The first residue of this target, a methionine, sits in a loose stretch at the very tip of the chain, where a binder can reach both its greasy side chain and its backbone. The target is an ABC transporter ATPase from Saprospiraceae, and the sequence shown may be one domain of it. The binder is a nanobody, a single antibody domain that grips mainly through three loops, CDR1, CDR2 and CDR3. Nobody has measured binding here: the structures and the outcomes alike are computed. Both chains are numbered sequentially.

Target sequence: MRNLLAFPDESRVWIYQADRPFEDGDIPKINADIESFCTQWTSHNHELKAIGGVMHDLFVVLVVDETNSSASGCSIDKSVSFVKSLELKYGRKLLERNNVAWLDQDEQLQITPLACLKAVVESGRVKMDTRVFDNLVTTRKDYISRWTVPLGESWMKRFVK

Starting nanobody: QVQLQESGGGLVEAGGSLRLSCLGSGLTSGLYQMGWFRQAPGKEREFVASIEWKGSGTNYADSVKGRFTISRDNAKNTVYLQMSSLKPEDTAVYYCAGFSPILNVVWGQGTQVTVSS

In the starting model, Y32 and Q33 in CDR1 hydrogen-bond to the backbone of the target's M1, and Q33 also to that of L5. The binder's F47 rests against L5 and A6 on the first helix. CDR3 reaches M55 and H56 on one side and the helix around I144 on the other.

### I102T + N104L

I102T + N104L leaves the nanobody a much weaker binder, by prediction, so the starting design stays in place. Both residues sit in CDR3. I102 lies against the target's E107 and its backbone hydrogen-bonds to T148, while N104 bonds to S145 and T148 and touches I144. With the substitutions, the model finds no placement it trusts, so there are no new contacts to read. One likely factor is that leucine's side chain cannot form the hydrogen bonds asparagine makes.

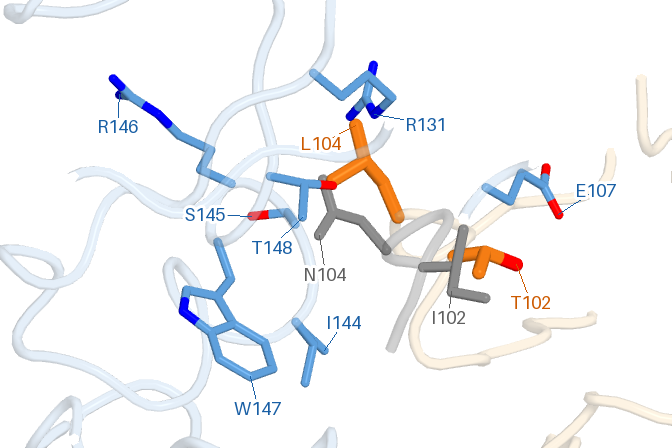
Old side chains in gray and new ones in orange for I102T + N104L, laid onto the earlier design's pose, with target residues including E107, I144, S145 and T148 in blue. Throughout, dashed lines are the polar contacts of just the one model drawn; the text counts only contacts that most of the models share.

### Y32Q + G35S

Following Y32Q + G35S, this binder is predicted to bind the target far less tightly than the best design so far, which is kept. Y32 lies against M1 and hydrogen-bonds to its backbone; G35, also in CDR1, only grazes L5. The new pair has no reliable modelled pose. Serine adds a side chain where glycine has none, which may crowd this spot, but the variant cannot separate the two substitutions.

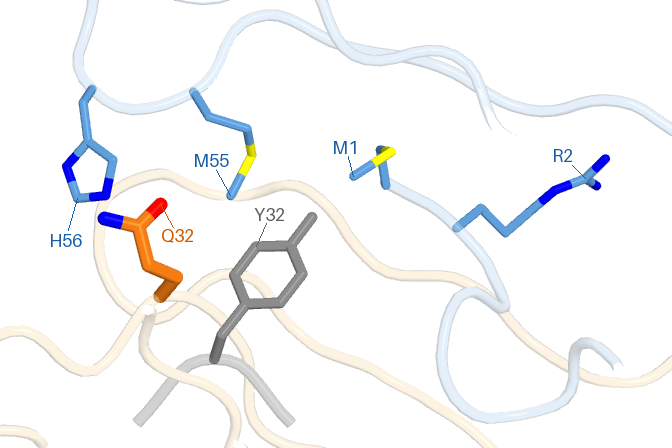
Close-up of Y32Q, with the target's M1, R2, M55 and H56.

### L103I + N104D

The predicted interface for L103I + N104D is likely far worse than that of the best design so far, and neither substitution is kept. L103 has only slight contact with E107, whereas N104 holds its hydrogen bonds to S145 and T148. Again the model settles on no dependable pose. Aspartate is about the size of asparagine but negatively charged, and that charge may be unwelcome here.

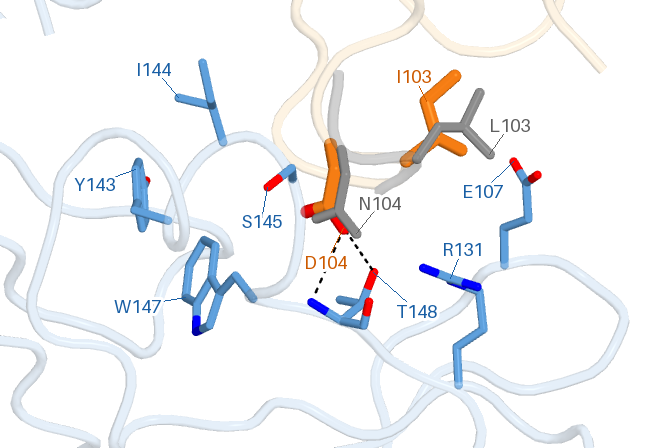
Close-up of L103I + N104D, with target residues including E107, I144, S145 and T148.

### Y32F + N104D

Y32F + N104D seems to diminish predicted affinity severely, and the starting design remains the best so far. Here N104D comes with a different partner. Phenylalanine keeps the ring of Y32 but lacks the hydroxyl, so it cannot hydrogen-bond to M1's backbone, which may contribute. No trustworthy pose emerges to show what replaces the old contacts. N104D has now been in two variants predicted to be poor, which is suggestive but does not isolate it.

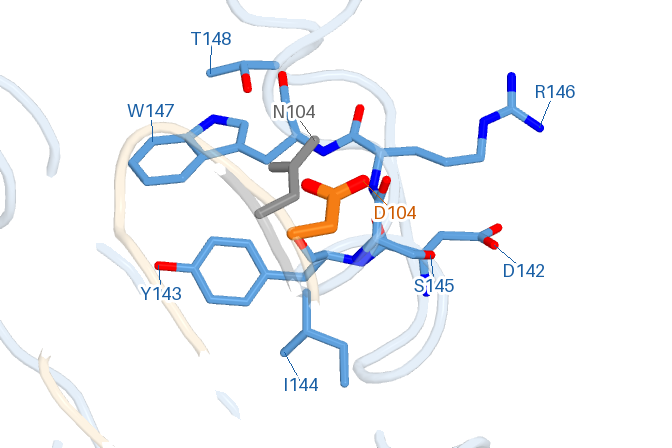
Close-up of N104D, laid onto the earlier design's pose, with target residues including I144, S145 and T148.

### Y32P + P101N

Y32P + P101N leaves the nanobody a much weaker binder in the model, and it is set aside. Y32 contacts M1 as before, and P101, in CDR3, sits against M55 and H56. The modelled complex is too uncertain to show new contacts. Proline offers neither tyrosine's ring nor its hydroxyl, a plausible loss next to M1, though P101N could matter just as much.

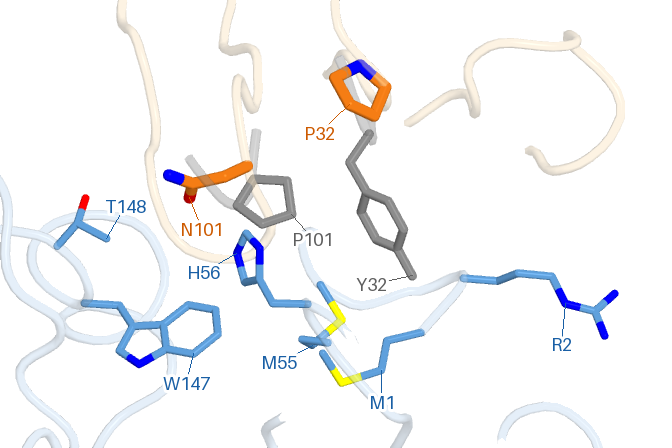
Close-up of Y32P + P101N, laid onto the earlier design's pose, with target residues including M1, M55 and H56.

### Q33E + I102R

Following Q33E + I102R, this binder is predicted to bind the target more tightly, and both substitutions are carried forward. The binding pose shifts. E33's side chain hydrogen-bonds to the backbone of L4 and L5 and touches N3, where Q33 had reached M1 and L5. R102 leaves E107 and T148: its backbone now bonds to H56 and its side chain forms a salt bridge with D57, a pairing of opposite charges that probably helps. The binder's E44 also gains a salt bridge with K141, and F37 meets I144. In exchange, Y32 loses its hydrogen bond to M1 and E52 its contact with R2. The two substitutions cannot be ranked against each other.

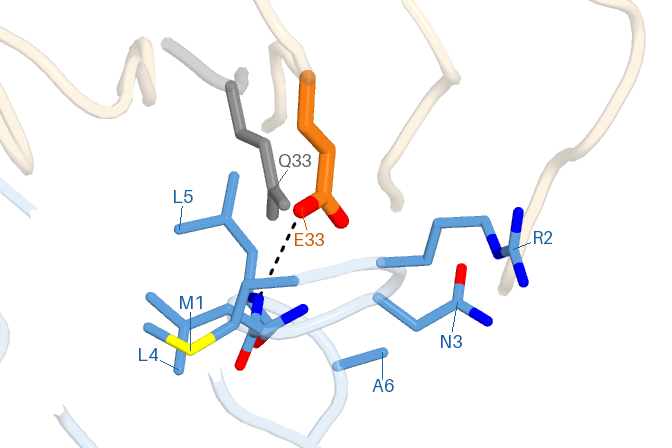
Close-up of Q33E, with target residues including M1, N3, L4 and L5.

### F99Y + N104M

The predicted interface for F99Y + N104M is likely far worse than that of the best design so far, which is retained. In the new pose, F99 in CDR3 nestles among M1, L4, L5 and M55, while N104 bonds to Y143 and touches W147. Y99 keeps only M1 and L4, M104 keeps only W147, and the binder's W107 drops its hydrogen bond to I144's backbone. Tyrosine's polar hydroxyl may suit this greasy pocket poorly.

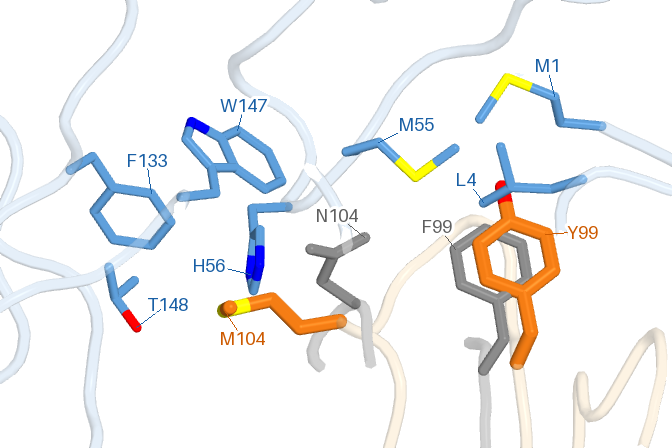
Close-up of F99Y + N104M, with target residues including M1, L4, M55 and W147.

### F99L + P101K

F99L + P101K seems to diminish predicted affinity severely, so F99 and P101 stay. L99 holds on to L4 alone. P101 had touched M55 and shared a backbone-to-backbone hydrogen bond with H56; K101 finds no lasting partner. The pose shifts too, and E33's bond to L5, F37's contact with I144 and R102's backbone bond to H56 all disappear. Leucine is smaller than phenylalanine and has no ring, which may leave the pocket underfilled.

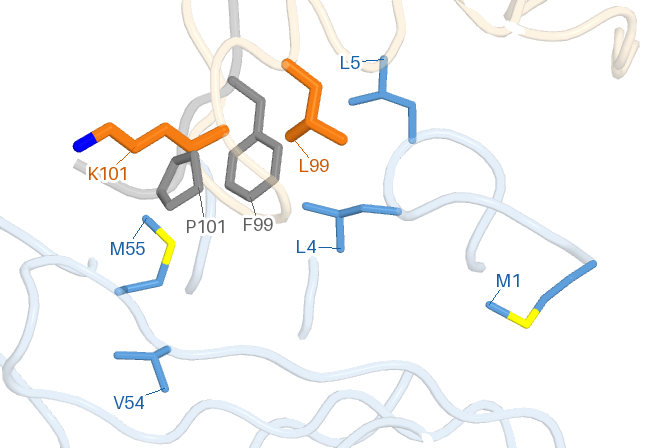
Close-up of F99L + P101K, with target residues including M1, L4, L5 and M55.

### S50T + V105P

S50T + V105P leaves the nanobody a much weaker binder, by prediction, and is not carried forward. In CDR2, T50 makes fuller contact with L5 than S50 did. In CDR3, P105 keeps I144 but loses L5. N104 trades its bond to Y143 for one to H56 and moves off W147, while E33 gains a bond to N3's backbone. These mixed changes do not clearly explain so large a predicted drop; proline's rigidity in CDR3 is one possible cause.

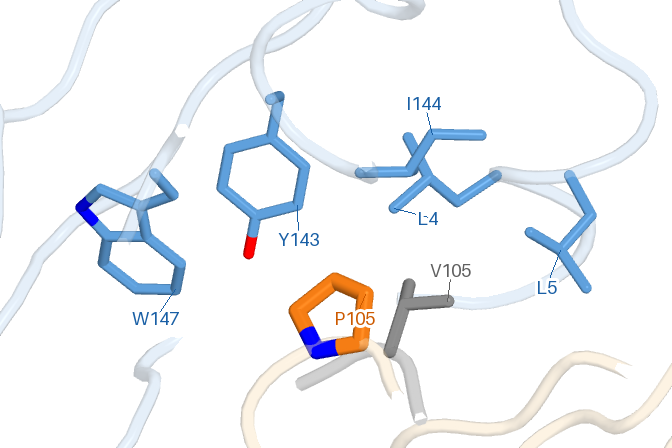
Close-up of V105P, with target residues including L5, Y143, I144 and W147.

### G35V + L103N

Following G35V + L103N, this binder is predicted to bind the target far less tightly than the best design so far, which stands. Both original residues have only marginal contact, G35 with L5 and L103 with H56, so lost contacts explain little. The model offers no reliable pose. Valine, like serine earlier, puts a side chain where glycine has none, and crowding is a reasonable suspicion.

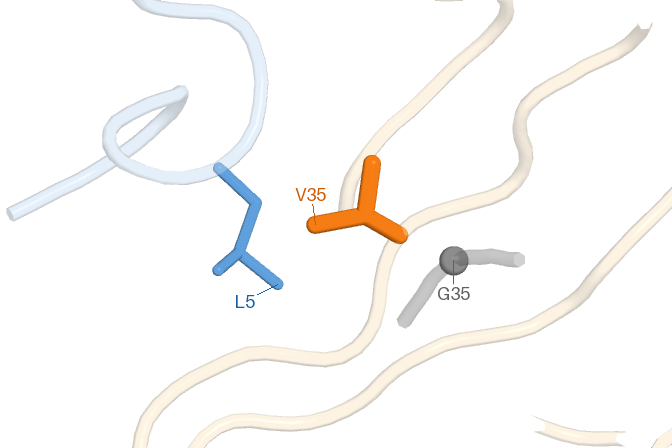
Close-up of G35V, with the target's L5.

### L103I + N104G

The predicted interface for L103I + N104G is likely better than that of the best design so far, and both substitutions are carried forward. I103 keeps the same faint contact with H56. G104 gives up the hydrogen bond to Y143 and the contact with W147, leaving only a light touch on H56. The listed contacts therefore do not explain the gain. Glycine's flexibility might let CDR3 settle better, but that is a guess.

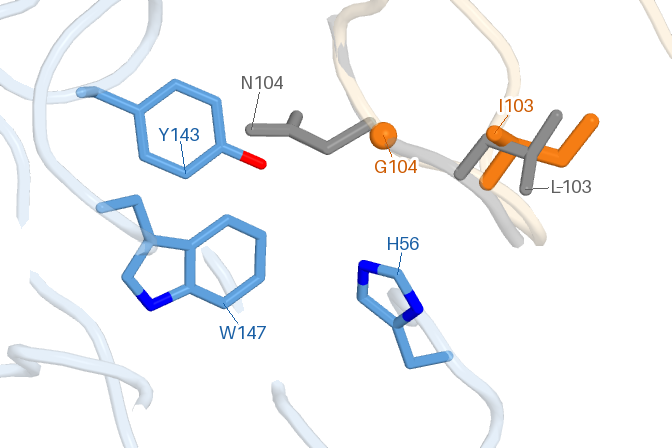
Close-up of L103I + N104G, with the target's H56, Y143 and W147.

### E33L + P101V

E33L + P101V seems to diminish predicted affinity severely, and neither substitution is kept. E33 is hydrogen-bonded to the backbone of N3, L4 and L5, and P101 still touches M55 and pairs with H56 through its backbone. The variant has no dependable pose. Leucine's side chain cannot make E33's hydrogen bonds, a likely part of the problem, although P101V is not tested separately.

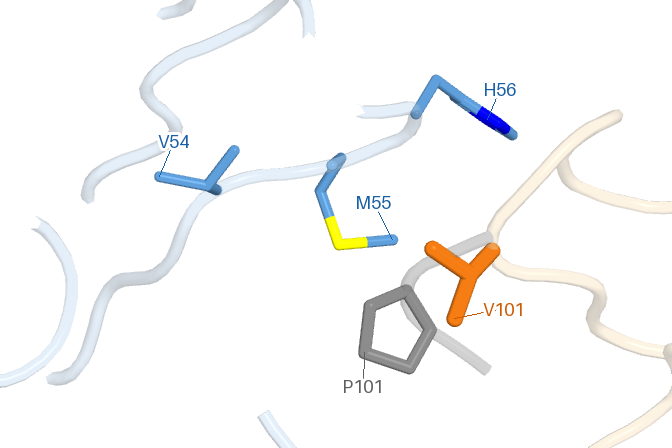
Close-up of P101V, with the target's V54, M55 and H56.

### Y32Q + P101Q

Y32Q + P101Q leaves the nanobody a stronger binder in the model, and both substitutions are carried forward. Q32 merely brushes M1, which Y32 had covered more fully. Q101 does far more: its side chain hydrogen-bonds to the backbone of M1 and V54 and to N31, it rests against M1 and M55, and its backbone keeps the bond to H56. Its polar amide can form hydrogen bonds that proline's side chain cannot, which probably helps. P101N did poorly beside Y32P in the earlier pose, so an amide alone is no guarantee.

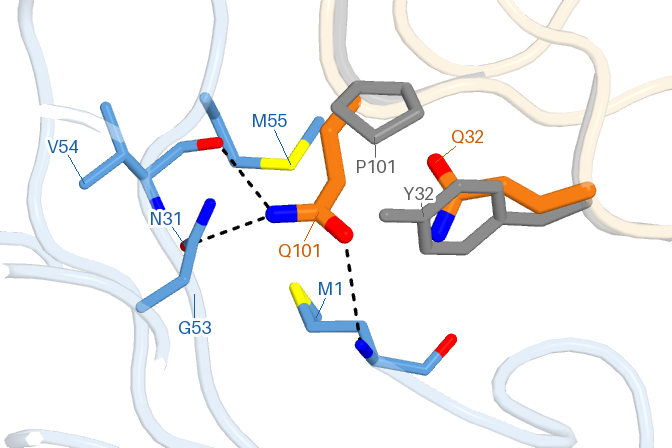
Close-up of Y32Q + P101Q, with target residues including M1, N31, V54 and M55.

### Q101W + V105W

Following Q101W + V105W, this binder is predicted to bind the target far less tightly than the best design so far, which is kept. Q101 has the network just described, and V105 sits against I144. No trustworthy pose forms with two tryptophans. Both are much larger than the residues they replace and may simply not fit.

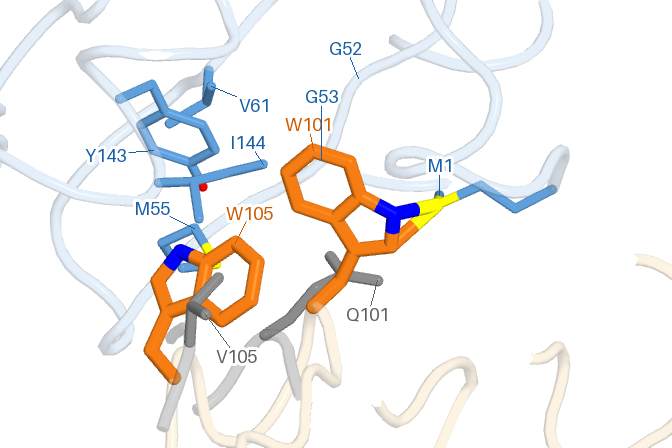
Close-up of Q101W + V105W, with target residues including M1, M55, Y143 and I144.

### F99M + Q101L

The predicted interface for F99M + Q101L is likely far worse than that of the best design so far, so both substitutions are dropped. M99 keeps M1 but loses L4 and M55. L101 keeps M1 and the backbone bond to H56, but not the hydrogen bonds to M1, V54 and N31, which leucine's side chain cannot form. Elsewhere, E52 loses a salt bridge with R2, and E44 comes near D9, a like charge.

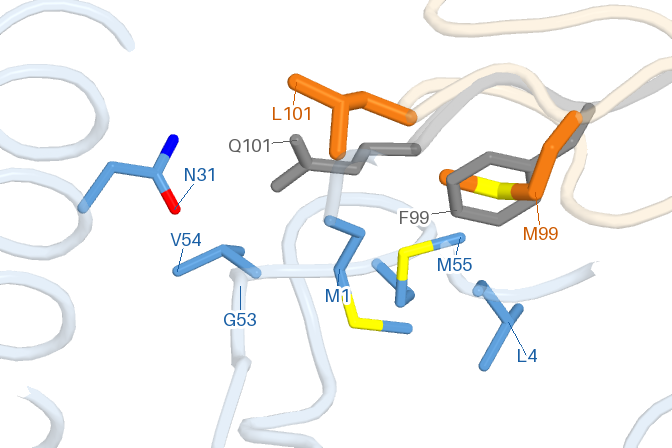
Close-up of F99M + Q101L, with target residues including M1, L4, N31, V54 and M55.

### The best design overall

The best design overall is the one carrying Y32Q, Q33E, P101Q, I102R, L103I and N104G. It is predicted to be far better than the starting nanobody, and its modelled interface is confident.

Final nanobody: QVQLQESGGGLVEAGGSLRLSCLGSGLTSGLQEMGWFRQAPGKEREFVASIEWKGSGTNYADSVKGRFTISRDNAKNTVYLQMSSLKPEDTAVYYCAGFSQRIGVVWGQGTQVTVSS

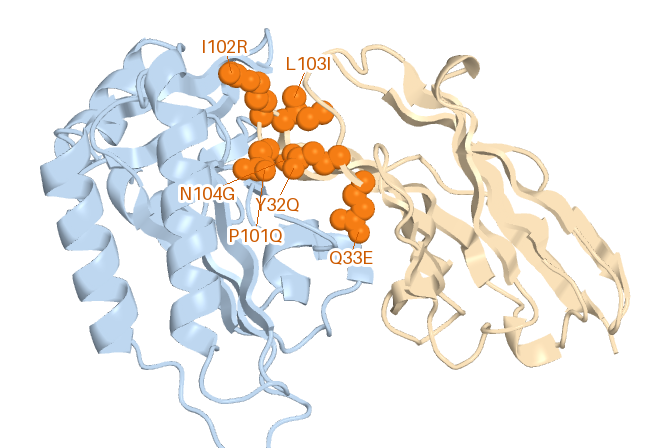
The whole final complex, target in pale blue and binder in pale orange, with the side chains that differ from the start shown as orange spheres.

### What this target wants from a binder

The predictions favor a CDR3 that combines a greasy anchor with well-placed polar groups. At position 99, phenylalanine fills the space by M1, L4 and M55; tyrosine, leucine and methionine all appear in variants predicted to be far weaker, though always with a partner. At 101, glutamine suits the exposed backbone of M1 and V54 and the side chain of N31, while lysine, valine, tryptophan and leucine appear only in poor variants. At 102, arginine meets D57.

In CDR1, the predictions favor glutamate at 33, facing the backbone of L4 and L5, and glycine at 35, where serine and valine both accompany failures. Position 32 looks more forgiving in the final pose, where glutamine is accepted. At 104, glycine appears in the best design, while aspartate, leucine and methionine do not fare well in their pairs. Valine at 105 is the safer choice beside I144 than proline or tryptophan.

Around these, F37 and F47 cover L5 and its neighbors, while E44 and E52 pair with K141 and R2. None of these four was varied, so their value is inferred from contacts alone. What to avoid, on this evidence, is bulk at 35, loss of the ring at 99, and greasy side chains at 33 or 101, where hydrogen bonds are available.